Variants of a minibinder for a DUF4864 domain-containing protein

The target was a DUF4864 domain-containing protein from Novosphingobium.

Target sequence: MIAALAGATSAVPAMAAAPACPGKTFDIFLAAFAANADIQRAHVADPLSSGQIDAQAQPEPRMVTSSLPRAALGFPIMPLGAERRREGLEMRTAPKGGGKFEVVLAKPDTGYQLRYQFQPVGACWQLSAMTDETM

Starting binder: GLGAKAEKKGDKLNVTIYDSETGEIVVKVKARQYASFGKNTHRFAGQVIDDDGNRYAFLFKLNQKKKTLLVKQIYRDDKNRLVANDFKFELQ

Predicted complex (target, then binder):
Amino acid sequence: MIAALAGATSAVPAMAAAPACPGKTFDIFLAAFAANADIQRAHVADPLSSGQIDAQAQPEPRMVTSSLPRAALGFPIMPLGAERRREGLEMRTAPKGGGKFEVVLAKPDTGYQLRYQFQPVGACWQLSAMTDETM
Amino acid sequence: GLGAKAEKKGDKLNVTIYDSETGEIVVKVKARQYASFGKNTHRFAGQVIDDDGNRYAFLFKLNQKKKTLLVKQIYRDDKNRLVANDFKFELQ
């Protein structure tokens, strides 16, 4: 009784397809990315370049960076809409050339600021770096 | 009270904090830029080490359009705890 085994019981090869792109322009991509932690999780580099200002760095205060594997990242990595509204965060986007974009979240008249760098991957974008510039 | 002057030259900032009543200089800090946003907002980090070797870190946010300077002073107190003081100055 082995009549229906053709292809049905074989392990399917791992799906290696790139995640679906939620937008054909950066503005549409960013709107989806900033609204949904699952979209963020699907569109982050592994590892991610992560940075912060270190006022205690020797010999003098400086920005310090490290590479974080995806498993070490918490999501949402960019505050979602409800938090951005609650905290009064302003979002600004700038093209950086080569299909790259920079997104800055800042709380006006405070020291709070997060910077996100996005790089093109195929017909889509991926978060490649995040820096906490908060003072 | 306190006042401040800030002079930006490229990626460097020279900050003088002074007693606004007497004009006496309280501290001078040389700082280097670590971030910017647009052409008017720049962030700098620097430090001062006093004659006894005490280290005071300074972070600055300069807004050249609004002519404001945010300052965070960070140091370790006598129990080795991090202390942060925040200041805001209106520049001329």

All structures and binding effects described here came from computer prediction, not from experiments.

We began with p.Tyr34Trp/p.Arg55Glu in the binder. Tyr34 lay against target Ile53, Met63 and Glu133, hydrogen-bonding to the Glu133 backbone, while Arg55 bonded to the backbone of target Ala55 and Ala57 and touched Gln56. The pair ranked far worse. Trp34 kept the packing without the hydrogen bond, and Glu55 bonded to target Gln58 instead. Either mutation could have been responsible.

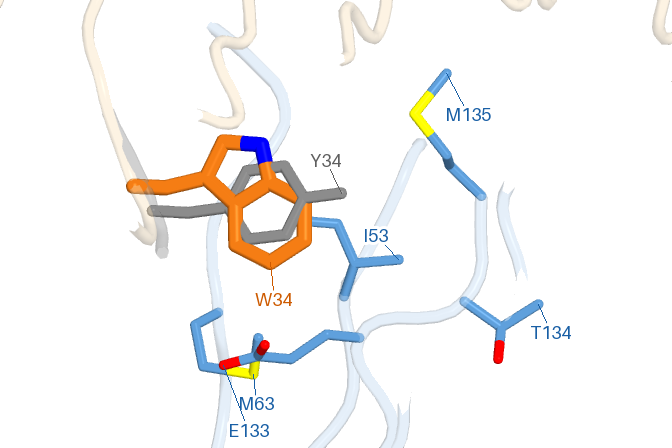
The p.Tyr34Trp site with target Ile53, Met63, Glu133, Thr134 and Met135, showing the old side chain in gray, the new in orange and target residues in blue. These views use one predicted model apiece and draw its polar contacts as dashes; the description keeps to bonds found in a majority of the models.

Next came p.Ala35Ile/p.Leu70Ile, at strand positions where Ala35 touched target Glu133 and Leu70 rested on target Thr110 and Met135. This was predicted to be severely damaging. Ile70 kept its partners and added target Asp109, but Ile35 only grazed target Met63, and binder Tyr34 and Ser36 lost hydrogen bonds. That hinted at crowding around position 35.

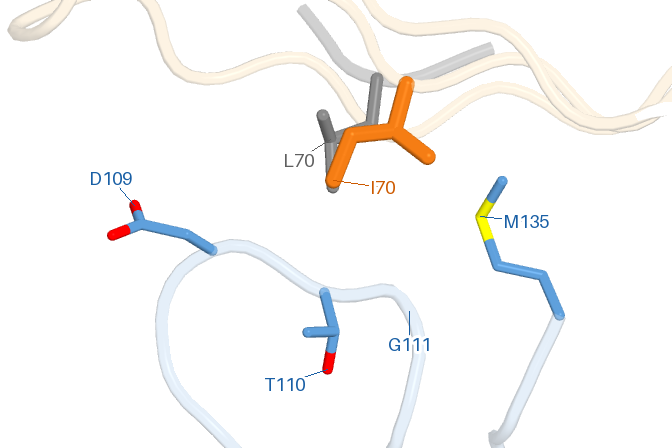
The p.Leu70Ile mutation beside target Asp109, Thr110, Gly111 and Met135.

The variant p.Arg55Gln/p.Ile74Asn replaced the arginine bonded to the target's Ala55–Ala57 loop segment and an isoleucine that just brushed it. Its ranking was essentially unchanged. Both new residues made only faint contact, and binder Leu82 left target Gln56. The arginine's bonds appeared dispensable, unless the two mutations offset each other.

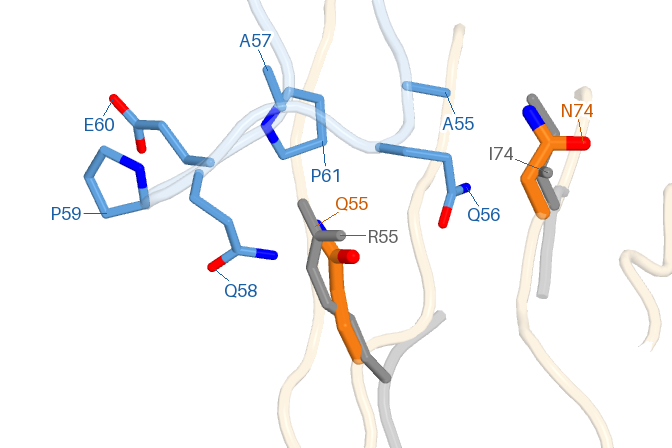
The p.Arg55Gln/p.Ile74Asn sites along target Ala55 through Pro61.

With p.Ala35Gln, the small side chain against target Glu133 became long and polar. The variant ranked much worse. Gln35 hydrogen-bonded to Glu133 and touched target Arg115, so the contact gains did not explain the result; perhaps the space suited only a small residue.

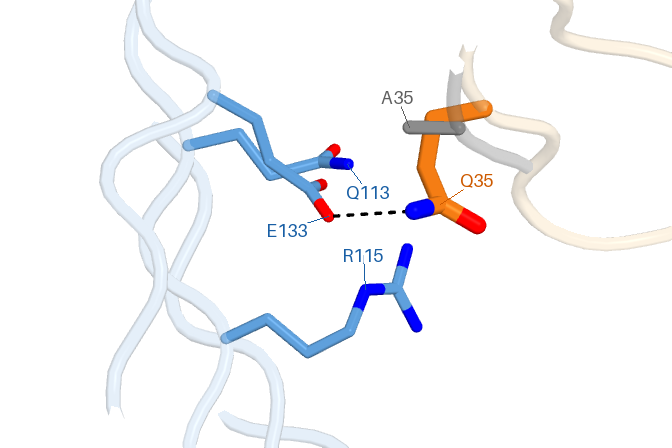
The p.Ala35Gln mutation with target Gln113, Arg115 and Glu133.

Then p.Ile74Asn was tried alone, at the strand position skimming target Ala55 and Gln56. It was predicted to be advantageous and became the running best, so later variants carried it. Asn74 made the same faint contacts, leaving the gain unexplained. In hindsight, Gln55 may have cancelled this benefit in the earlier pair.

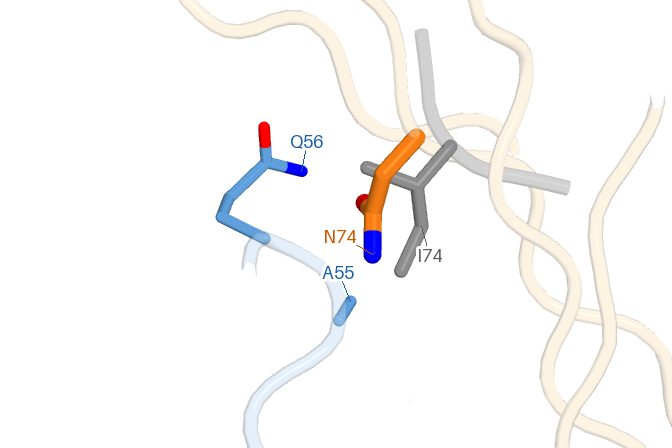
The p.Ile74Asn mutation near target Ala55 and Gln56.

In p.Phe60Glu, an aromatic strand residue that scarcely reached target Met135 became acidic. The change was predicted to be tolerated, with no gain to carry forward. Glu60 of the binder was equally peripheral, suggesting that the interface depended little on this side chain.

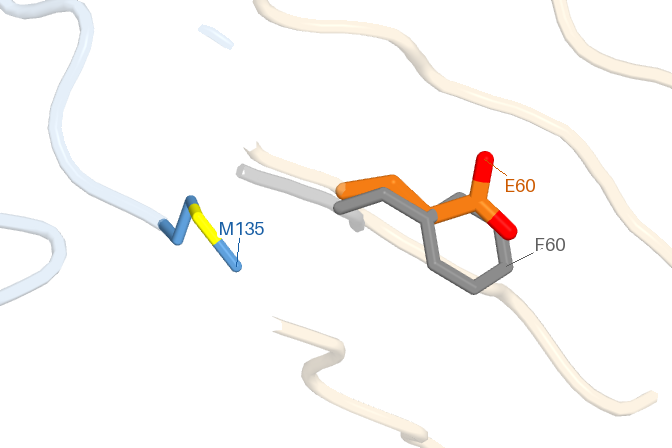
The p.Phe60Glu mutation near target Met135.

The mutation p.Asp78Ala removed a charge from a binder loop with no stable target contact. The ranking held level, and the running best stayed. Ala78 was also out of contact, which probably explained the indifference.

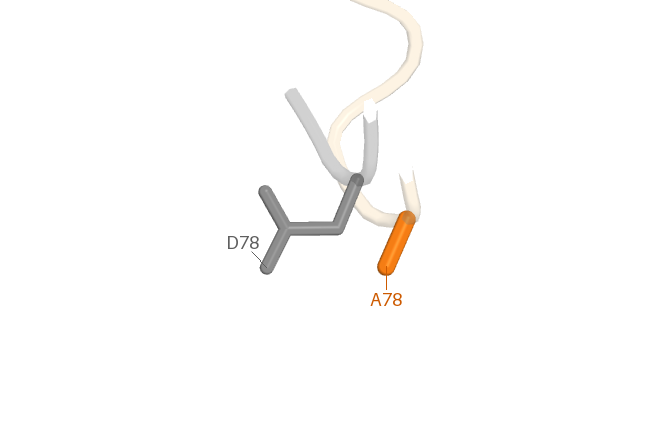
The p.Asp78Ala site, with no target residue close enough to draw.

We then came to p.Leu59His, where the strand leucine nestled against target Ile53 and Met135. Here the ranking was far worse. The complex could not be placed reliably, so no new contacts could be read. A polar ring plausibly made a poor partner for those hydrophobic side chains.

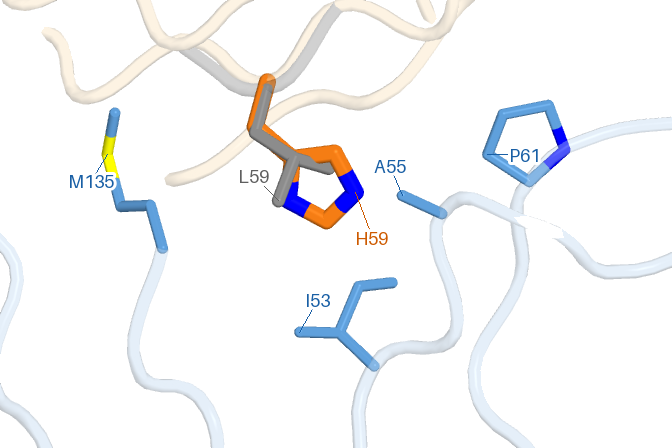
The p.Leu59His variant laid onto the earlier design's pose, with target Ile53, Ala55, Pro61 and Met135.

With p.Arg55Leu, a hydrophobic residue replaced the arginine bonded to the backbone of target Ala55 and Ala57. This was predicted to be tolerated, without displacing the running best. Leu55 leaned on target Gln56, while binder Gln47 gave up its bond to target Pro59 and bonded to target Ala55, Ala57 and Gln58. A neighbor had apparently taken over the arginine's job.

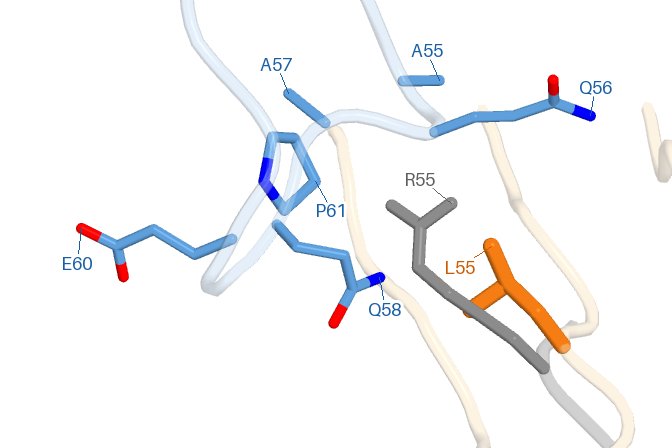
The p.Arg55Leu mutation with target Ala55, Gln56, Ala57, Gln58, Glu60 and Pro61.

Next, p.Ala35Ile alone replaced the alanine beside target Glu133. The predicted damage was large. Ile35 contacted target Met63 and Glu133, but binder Ser36 lost its backbone hydrogen bonds to target Gln113 and Arg115. Since both polar and hydrophobic replacements had fared badly, size seemed the likely problem.

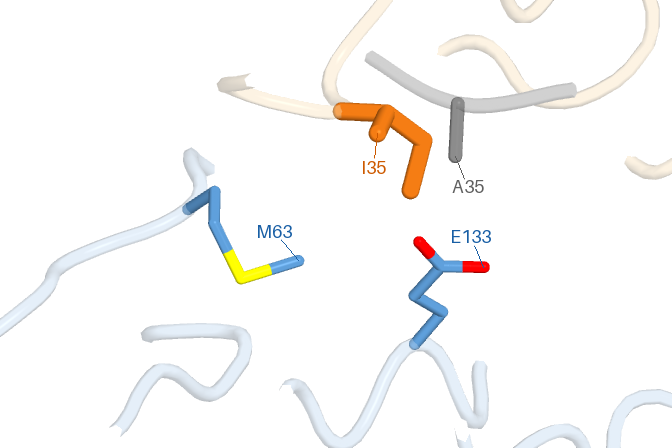
The p.Ala35Ile mutation with target Met63 and Glu133, the old binder laid onto the new pose.

The variant p.Gly38Gln/p.Gly46Val added side chains to a loop glycine just reaching target Arg92 and a strand glycine just reaching target Pro61. It ranked much worse. Gln38 settled against Arg92 and Val46 remained marginal, while binder Phe37, Gln47 and Arg55 each lost contacts. Filling either glycine position may have strained the local structure.

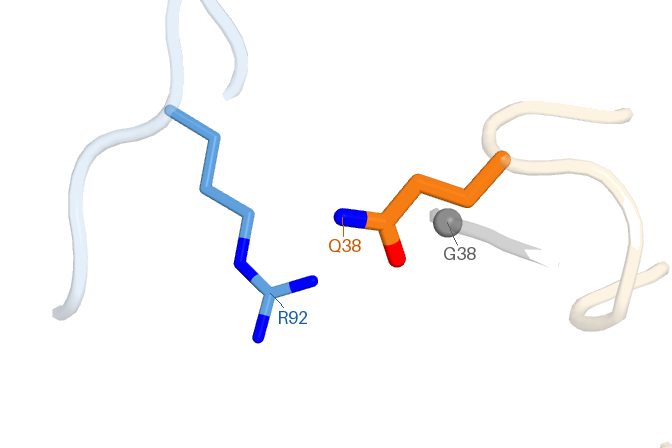
The p.Gly38Gln mutation beside target Arg92.

In p.Ala57Ile/p.Leu70His, the binder alanine had rested on target Ala55, and the leucine on target Thr110 and Met135. Together the mutations were predicted to be highly damaging. No dependable binding arrangement emerged. Extra bulk at 57 or polarity at 70 could have been the cause.

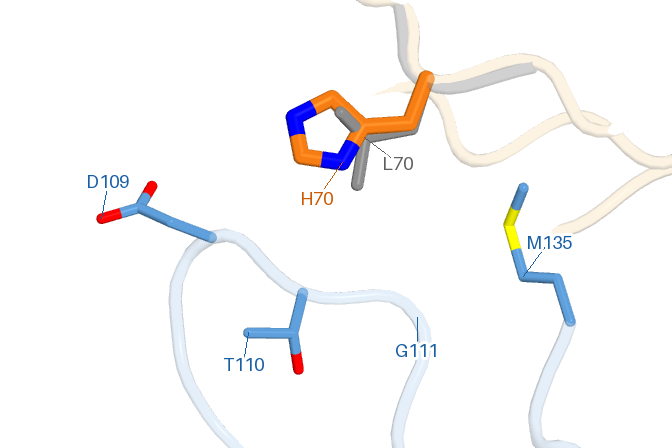
The p.Leu70His mutation, with the variant laid onto the earlier design's pose, near target Asp109, Thr110, Gly111 and Met135.

The mutation p.Leu59Lys returned to the leucine against target Ile53 and Met135. Once more the variant ranked far worse. Lys59 kept both partners and reached target Ala55, but binder Gln47 and Arg55 lost contacts. Bringing a charge into a hydrophobic patch was probably costly.

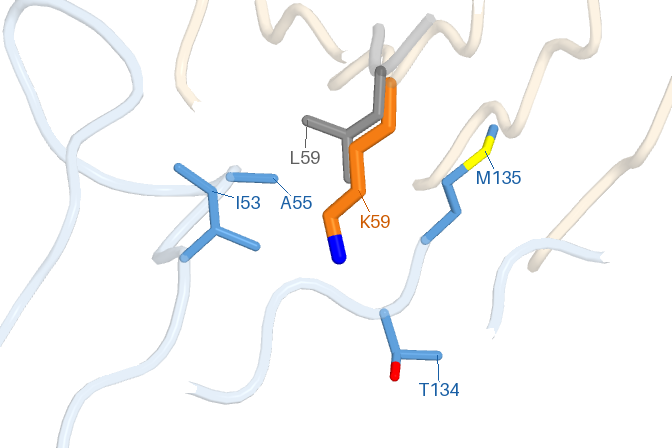
The p.Leu59Lys mutation with target Ile53, Ala55, Thr134 and Met135.

With p.Leu59Ala, that same partner of target Ile53 and Met135 was shortened. This too was predicted to be strongly damaging. Ala59 reached only Met135, and binder Arg43 and Gln47 lost contacts. Taken together, the replacements suggested that this position needed leucine's size as well as its nonpolar character.

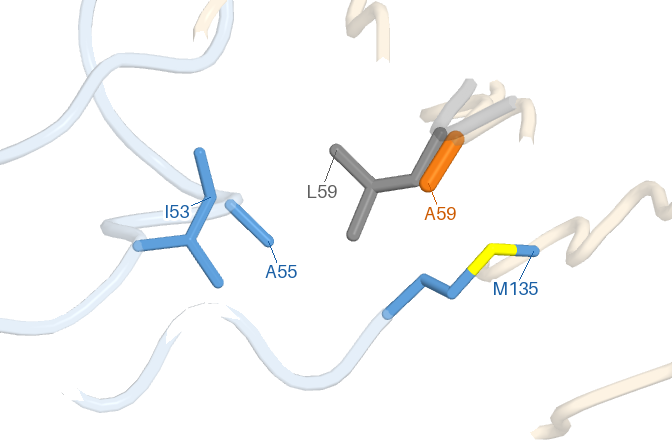
The p.Leu59Ala mutation with target Ile53, Ala55 and Met135.

Then p.Tyr34Trp alone enlarged the ring that touched target Ile53 and Met63 and bonded to the Glu133 backbone. It ranked far below the running best. Trp34 retained the packing but lost the bond, and binder Ala35, Ser36 and Arg43 also lost contacts. Tyrosine's hydroxyl and narrower ring likely both mattered, and this mutation could have accounted for the opening variant's decline.

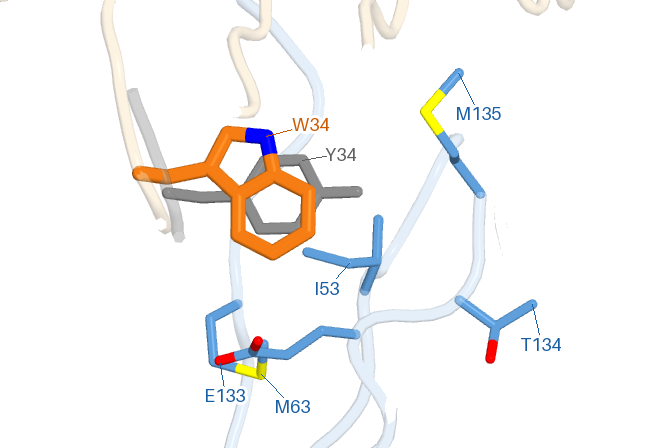
The p.Tyr34Trp mutation with target Ile53, Met63, Glu133, Thr134 and Met135.

The variant p.Gly46Glu/p.Gln47Tyr changed the glycine near target Pro61 and the glutamine that bonded to the target Pro59 backbone while touching Glu60 and Pro61. A much worse ranking followed. Binder Glu46 sat near the like charge of target Glu60, and Tyr47 lay against Pro59 and Glu60 without the hydrogen bond. Repulsion, the missing bond or both may have contributed.

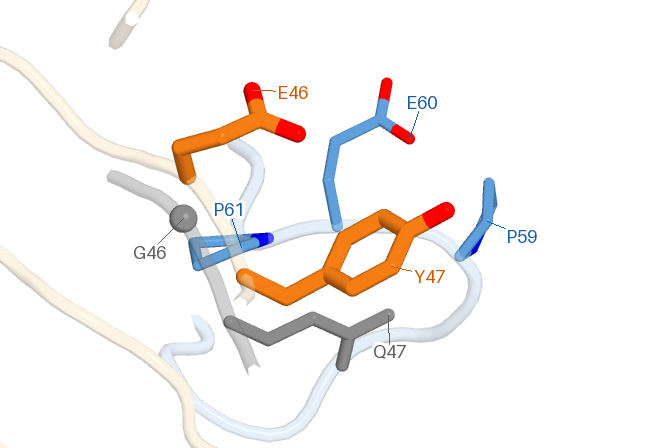
The p.Gly46Glu/p.Gln47Tyr sites with target Pro59, Glu60 and Pro61.

In p.Ser20Asp, a loop serine making no lasting target contact became acidic. The predicted effect was neutral, and the mutation was not kept. Asp20 likewise stayed clear of the target, so its charge presumably had little influence.

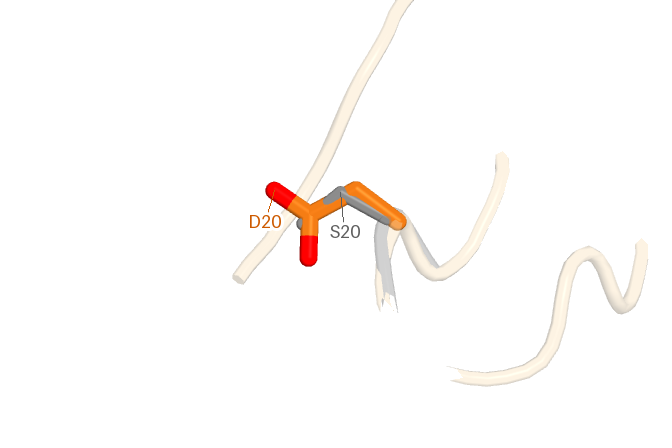
The p.Ser20Asp site, with no target residue near enough to draw.

The variant p.Phe37Tyr/p.Arg43Phe altered two strand residues. Phe37 lay across target Glu90, Arg92, Val104, Ala106 and Gln113, while Arg43 hydrogen-bonded to target Gln113 and the backbone of Gly111, Tyr112 and Glu133. The pair was predicted to be advantageous and became the running best. Tyr37 kept most of the packing and added a hydrogen bond to Glu90, and Phe43 traded polar bonds for packing against target Gly111, Gln113 and Met135. The new hydroxyl or the added nonpolar contact may have helped, but neither mutation was tested alone.

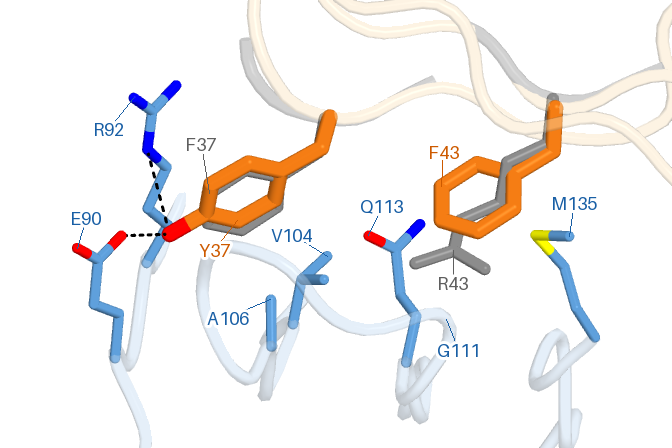
The p.Phe37Tyr/p.Arg43Phe sites with target Glu90, Arg92, Val104, Ala106, Gly111, Gln113 and Met135.

The best design overall was therefore p.Phe37Tyr/p.Arg43Phe/p.Ile74Asn, which ranked far better than the start and had a confidently predicted interface.

Final binder: GLGAKAEKKGDKLNVTIYDSETGEIVVKVKARQYASYGKNTHFFAGQVIDDDGNRYAFLFKLNQKKKTLLVKQNYRDDKNRLVANDFKFELQ

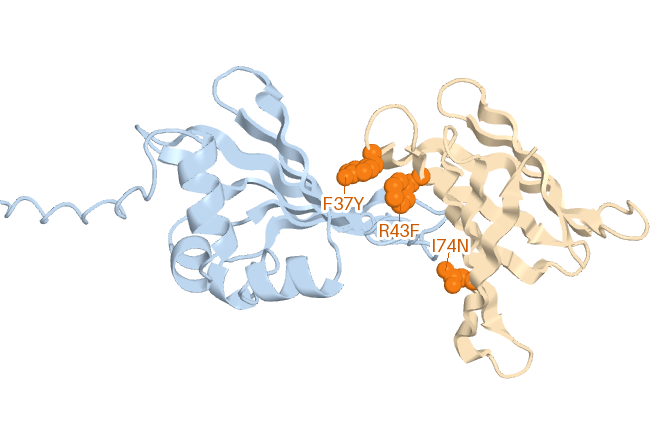
The final complex, with the target in pale blue, the binder in pale orange and side chains that differ from the start as orange spheres.

For this target, the predictions favored close nonpolar packing around its Ile53, Met63 and Met135. The binder did best with a medium-sized hydrophobic leucine at 59, a hydrogen-bonding tyrosine at 34 and a small alanine at 35, beside Ser36 and its backbone bonds to the target. Aromatic Tyr37 and Phe43 were favored as a pair, as was polar Asn74 at the edge. Binder Gln47, Ala57 and Leu70 also stayed in the interface, though they were changed only in pairs, and the untested Arg32 and Lys66 formed salt bridges with target Glu60 and Asp109. Binder positions 20, 55, 60 and 78 allowed some freedom.

The predictions argued against polar, charged or small residues at binder position 59, tryptophan at 34 and larger side chains at 35. Less certainly, they discouraged filling the binder's glycines at 38 and 46 or placing a negative charge next to target Glu60.